# Shaping a nanobody against a TfoX N-terminal domain

The site on this bacterial TfoX N-terminal domain-containing protein poses a mixed chemical problem. A helix and nearby strands expose nonpolar side chains among polar ones, while adjoining loops present serines, an arginine and backbone groups. A binder has to cover the greasy surface while leaving the polar groups with either partners or water.

Target sequence: MTLDGDLLNTLAPDASRKSQIDEVLLKLPGVKAKKISGLDAYFVDDKMFACISGNGVGLRVPAATAIDLQFSRGDVVPFQPGGMASSREWIQINRADAADYERDIELFRASLEFVKGARTR

Starting nanobody (VHH, 121 residues): QVQLQESGGGLVQPGGSLRLSCAASGFTYSTIQMSWVRQAPGEGREWVSVIYTDDGAAYYVDSVKGRFTIARDNVKNTLYLLMDSLKSDDTAVYYCAKFVALGPFNNELYWGQGTQVTVSS

All structures and binding outcomes here come from prediction, and none from measurement. Numbering runs sequentially along each chain and follows no antibody scheme. Each candidate is built on the best design so far, called the reference, and compared with it.

In the starting model, binder S35, V37, W47 and W111 gather around target F71, while CDR2 covers target I67 and R88. CDR3 lies across target V77 and P78 and reaches toward S53, G54 and F79.

## 1. Y52S/D54H

The predicted verdict on Y52S/D54H is a severely impaired binder. In the reference, CDR2 residue Y52 rests against target I67 and R88, while binder D54 only grazes target S86 and S87. The candidate cannot be placed reliably on the target, so its contacts are unknown. Losing the broad tyrosine ring is a plausible cause, but this pair alone cannot separate the edits.

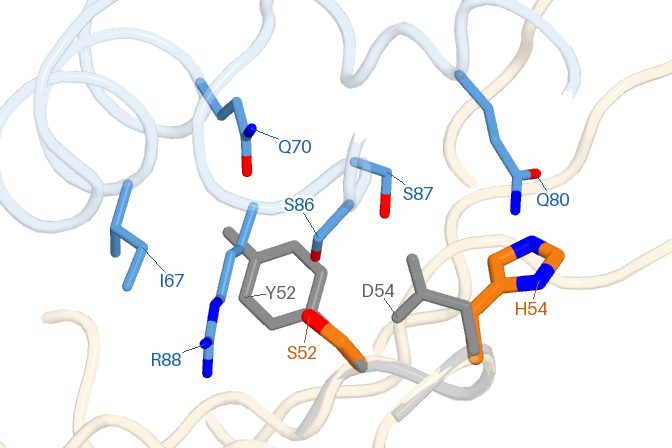
Y52S/D54H laid onto the reference pose near target I67, Q70, Q80 and S86 to R88, with old side chains gray, new ones orange and target residues blue. The close-ups each come from a single predicted structure, whose polar contacts are dashed; some don't hold up in repeat predictions, and the text doesn't count them.

## 2. E108R

Incorporating E108R is expected to reduce affinity. This CDR3 position makes no lasting contact with the target as either glutamate or arginine. Reversing the charge might affect the loop's shape or longer-range electrostatics, but the contacts do not explain the loss.

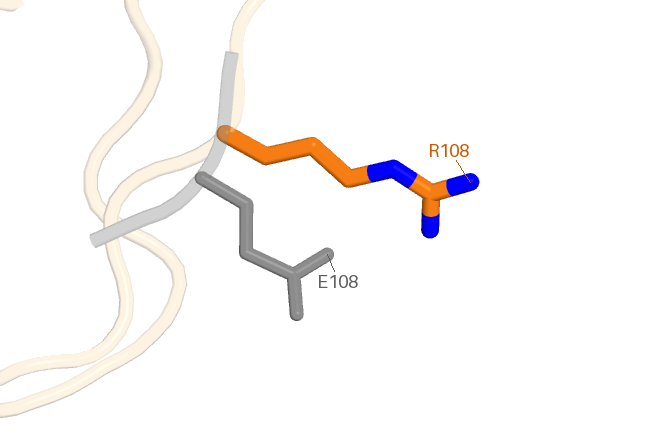
E108R, with no target residue near enough to draw.

## 3. D55L

I'd call D55L a heavy loser for predicted binding. Binder D55, in CDR2, forms a salt bridge with target R88, which leucine merely brushes. Farther away, binder S35 leaves target F71, and binder F105 loses its backbone hydrogen bond to target Q92. Leucine branches like aspartate but has no charge, so the likely problem is an arginine deprived of its partner.

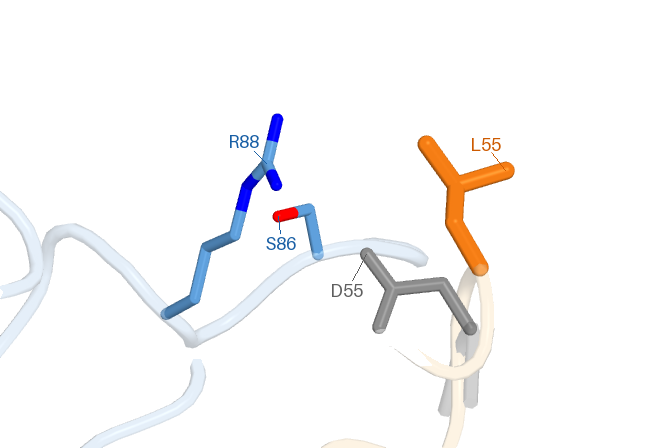
D55L beside target S86 and R88.

## 4. D55F/A57K

In the models, D55F/A57K seems to hurt binding badly. Both CDR2 residues originally meet target R88, D55 through its charge and A57 through close packing. No dependable arrangement of the complex emerges for the candidate. Removing an acid and adding a lysine beside an arginine is probably unfavorable, although neither edit can be blamed individually.

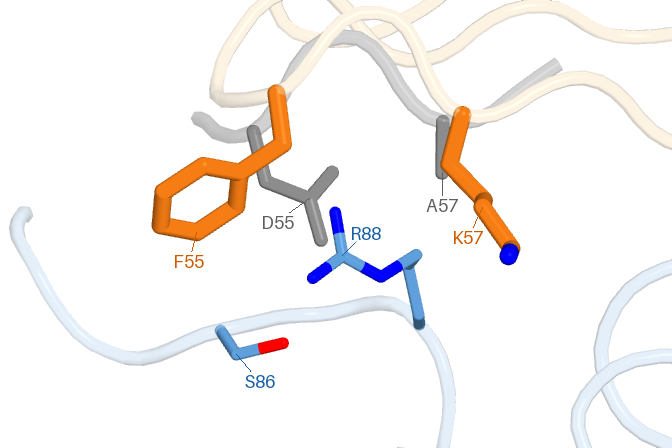
D55F/A57K with target S86 and R88.

## 5. D55N/F105L

Judged against the reference, the modelled hold of D55N/F105L is much looser. Binder N55 still hydrogen-bonds to target R88, but the salt bridge is gone. In CDR3, F105 originally lies against target S53, G54 and F79 and makes a backbone hydrogen bond to target Q92; leucine retains only the S53 contact.

The nanobody also shifts, and its I32, S35 and A57 part from target P78, F71 and R88, respectively. Separate regions of the interface change at once, so each edit's share is unclear.

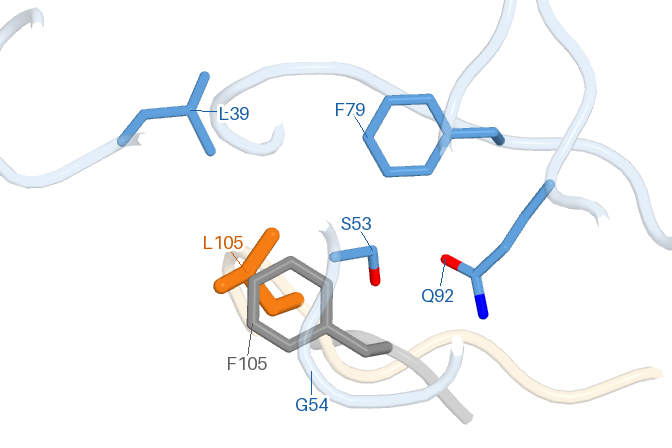
The F105L edit of this pair, near target L39, S53, G54, F79 and Q92.

## 6. F105L

The affinity of F105L alone is estimated to be far lower than that of the reference. Leucine keeps none of the phenylalanine's contacts consistently, and binder S35 again separates from target F71. This edit is therefore damaging even with binder D55 intact. The surface around target S53, G54 and F79 may need a broad, flat ring, which hydrophobicity alone does not supply.

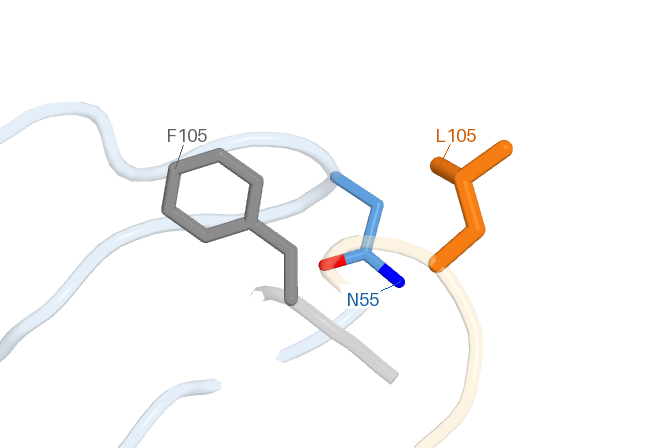
F105L near target N55, with the reference binder laid onto the new pose.

## 7. P104E

For P104E, the computed verdict is an impaired binder. Neither proline nor glutamate engages the target steadily from this CDR3 position, so contacts offer no explanation. Proline restricts the backbone, and it may help present the neighboring binder F105.

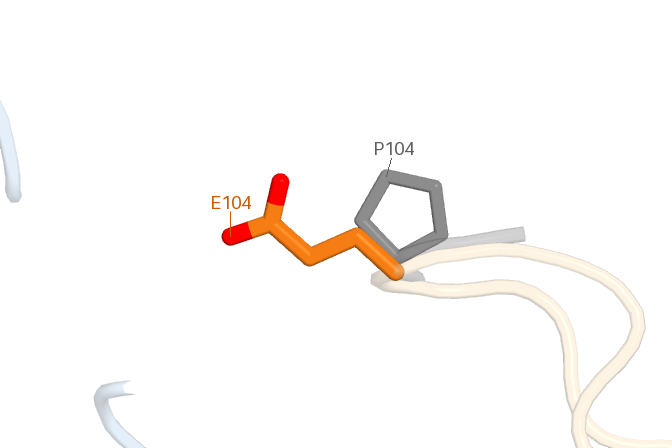
P104E, with no target residue within drawing distance.

## 8. Y59W

Incorporating Y59W is predicted to lower affinity. In CDR2, Y59 spans target A63, I67 and R88, whereas tryptophan meets I67 and F71 in a shifted complex. Binder W47 gains target Q70 and P78, and binder V50 gains target F71. Meanwhile, binder S35 and V37 lose F71, and binder I32 loses P78. The larger ring appears to reseat the nanobody in a way that the new contacts do not repay.

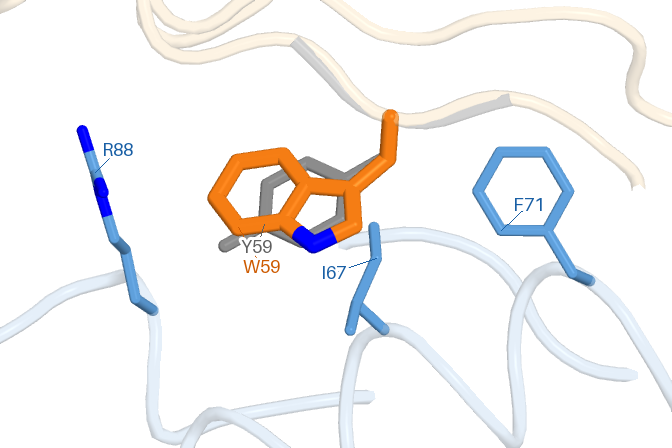
Y59W near target I67, F71 and R88, with the reference binder laid onto the new pose.

## 9. F105T

I'd call F105T a loser for modelled binding. The small, polar threonine stays against target S53 but gives up G54, F79 and the backbone hydrogen bond to Q92. This again suggests that the ring's reach matters. The penalty is milder than with leucine, so a greasier substitute is not necessarily a closer one.

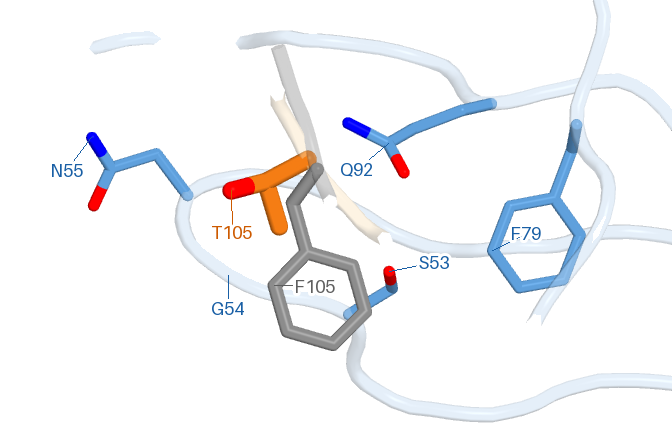
F105T among target S53, G54, N55, F79 and Q92.

## 10. D54H

On its own, D54H seems to help predicted binding. Binder D54 only skims target S86 and S87, and histidine makes no persistent contact, so no new interaction accounts for the gain. Removing a negative charge from the interface rim might be useful. The result also points to Y52S, alone or in combination, as the liability in candidate 1. D54H is carried forward as the new reference.

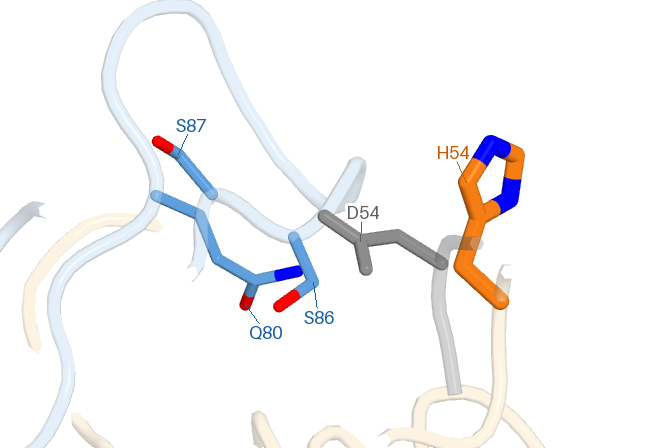
D54H near target Q80, S86 and S87.

## 11. F99W/N107S

Against the D54H reference, F99W/N107S has a firmer computed hold on the target. In that reference, CDR3 residue F99 contacts target Q70, F71, V77 and P78; tryptophan keeps all but F71. Binder S107, like the asparagine before it, leans on target V77 and hydrogen-bonds to the backbone of target P78.

A larger ring and a smaller polar neighbor may fit this strand more snugly, but neither edit is tested alone. Both join D54H in the reference.

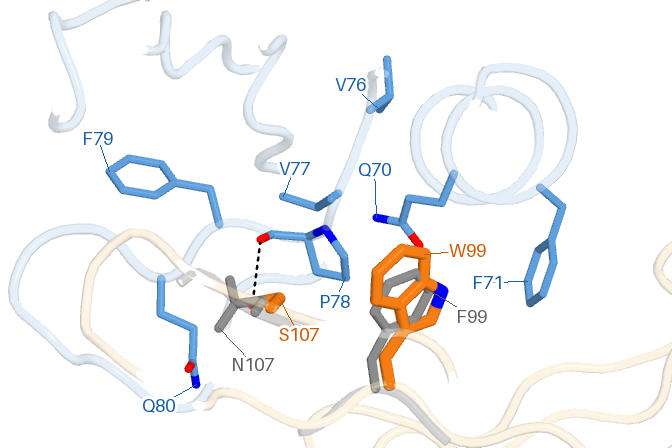
F99W/N107S against target Q70, F71 and V76 to Q80.

## 12. F105I

The F105I candidate's affinity is estimated to be lower than the new reference's. Isoleucine makes only glancing contact with target S53, G54 and Q92, in place of the ring's packing and the backbone hydrogen bond. Binder S107 also loses target V77 and its bond to the P78 backbone, suggesting that F105 helps seat the adjoining stretch of CDR3.

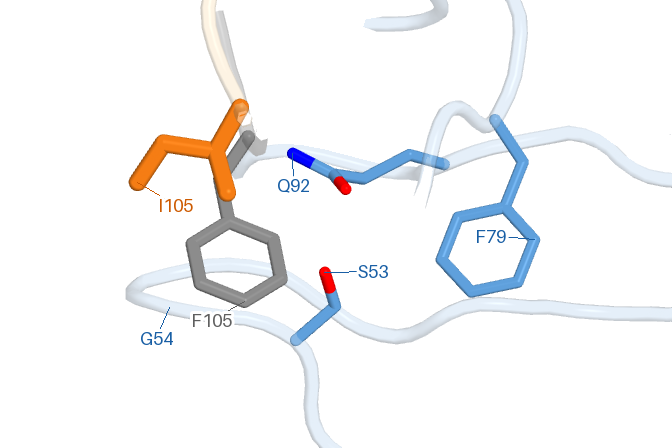
F105I beside target S53, G54, F79 and Q92.

## 13. W99L

The predicted verdict on W99L is a greatly impaired binder. Tryptophan covers target Q70, V77 and P78, while leucine reaches only P78. Binder I32, S35 and F105 also lose target P78, F71 and G54, respectively. Since both phenylalanine and tryptophan span the gap from target helix to strand, a large aromatic here probably supports the surrounding interface.

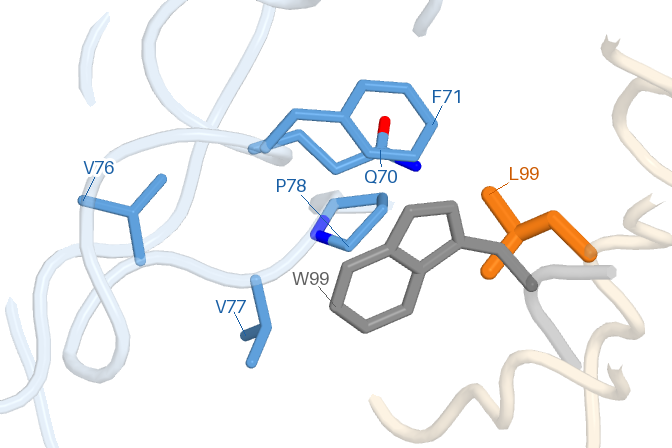
W99L with target Q70, F71, V76, V77 and P78.

## 14. V50I

Incorporating V50I is expected to reduce affinity sharply. Binder V50, in CDR2, sits against target I67. Isoleucine keeps that contact and adds target F71, while binder S35 loses F71. The extra methylene may crowd an already close fit around the helix, though the visible change is small for so large a penalty.

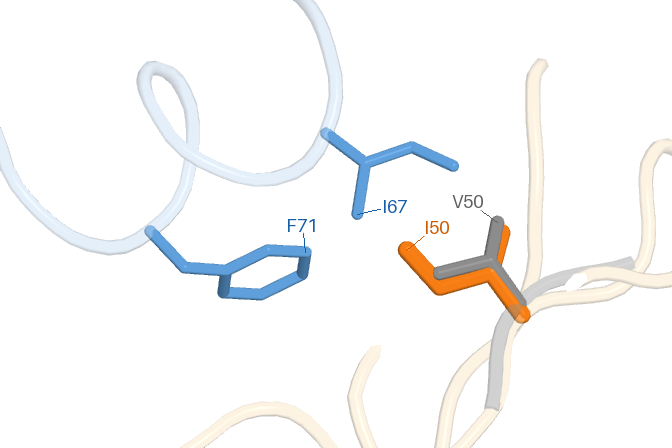
V50I beside target I67 and F71.

## 15. F105E

I'd call F105E a major loser for computed binding. Glutamate touches target S53 and hydrogen-bonds to both S53 and the G54 backbone, but lacks the phenylalanine's contacts with target F79 and Q92. Binder S107 again lets go of target V77 and P78. The new bonds apparently cannot offset the lost ring and the probable cost of partly burying a charge.

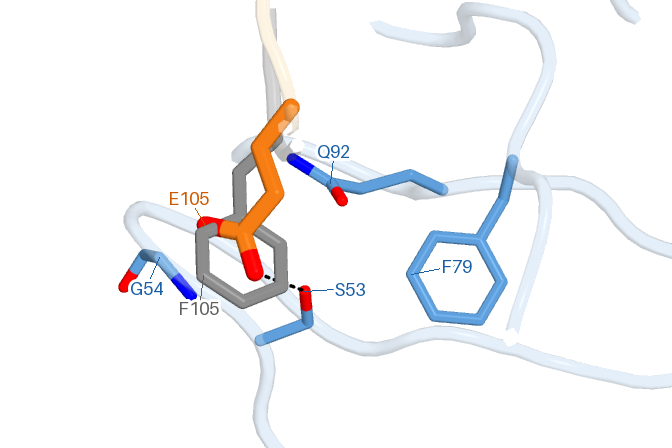
F105E near target S53, G54, F79 and Q92.

## 16. P104I

According to the prediction, P104I seems to hurt binding. Binder P104 lightly brushes target F79, and isoleucine does little more with F79 and Q80, while binder S107 loses its packing against target V77. With both a charged and a nonpolar replacement faring worse, proline's value likely lies in shaping the loop.

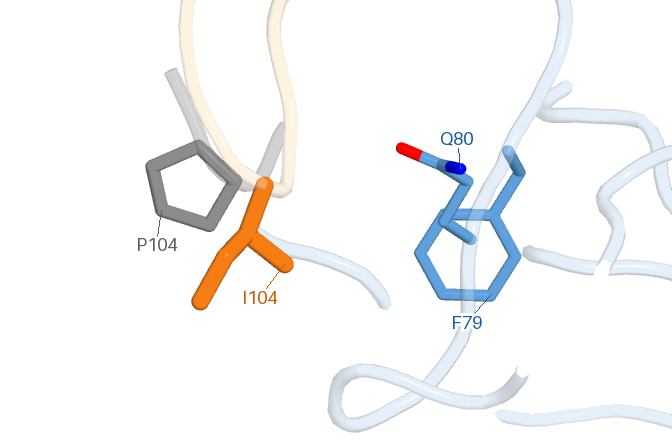
P104I beside target F79 and Q80.

## 17. Y59I

Compared with the reference, Y59I has a looser predicted hold. Isoleucine preserves the tyrosine's contacts with target A63 and I67 but does not reach R88. Across the interface, binder F105 loses target F79, and binder S107 loses target V77 and P78. Both isoleucine and tryptophan forfeit the R88 contact, so tyrosine seems best shaped to link the helix to that arginine.

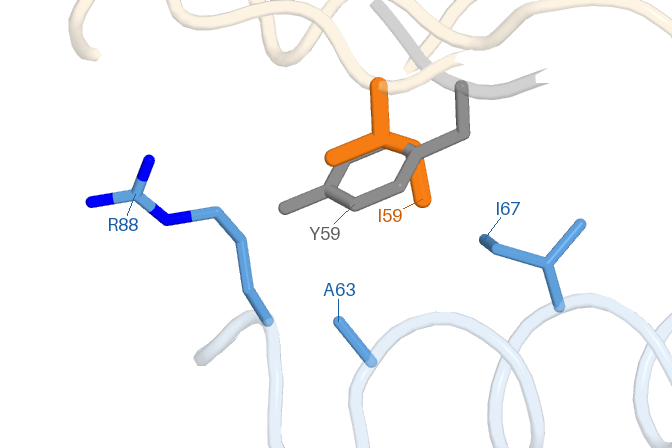
Y59I with target A63, I67 and R88.

## The resulting design

The best design overall is candidate 11, which carries D54H/F99W/N107S. It is predicted to bind better than the starting nanobody, and its interface is modelled with confidence.

Final sequence: QVQLQESGGGLVQPGGSLRLSCAASGFTYSTIQMSWVRQAPGEGREWVSVIYTHDGAAYYVDSVKGRFTIARDNVKNTLYLLMDSLKSDDTAVYYCAKWVALGPFNSELYWGQGTQVTVSS

In this complex, binder H54 rests against target A85 and S86, contacts not seen when D54H is first introduced. Binder I32 also reaches target Q80, and binder L109 joins the group around target F71.

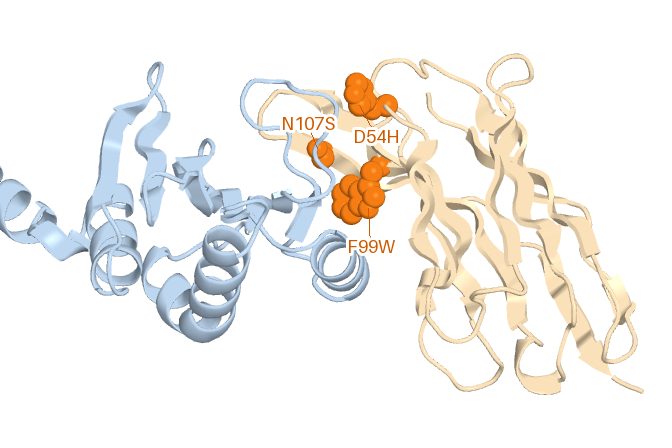
The whole final complex, with the target pale blue, the binder pale orange and side chains that differ from the start as orange spheres.

## What this target wants from a binder

The predictions favor aromatic residues in CDR3. Binder position 99 suits a large ring across target Q70, V77 and P78, best as tryptophan paired with serine at 107, which bonds to the target backbone. At binder position 105, phenylalanine over target S53, G54 and F79 outperforms every replacement tried, and proline is preferred just before it.

Around target R88, the models favor a negative charge at binder 55, flanked by Y52, A57 and Y59, although Y52 and A57 are changed only in paired edits. Histidine is preferred to aspartate at binder 54. Target I67 and F71 suit the existing close fit, with valine at binder 50 and the framework's V37, W47 and W111 nearby.

The predictions argue against removing the D55 charge, replacing the rings at 59, 99 or 105 with nonaromatic side chains, adding bulk at 50 or 59, and reversing the charge at 108. They favor preserving the fit across the whole site over gaining a local contact at the expense of others.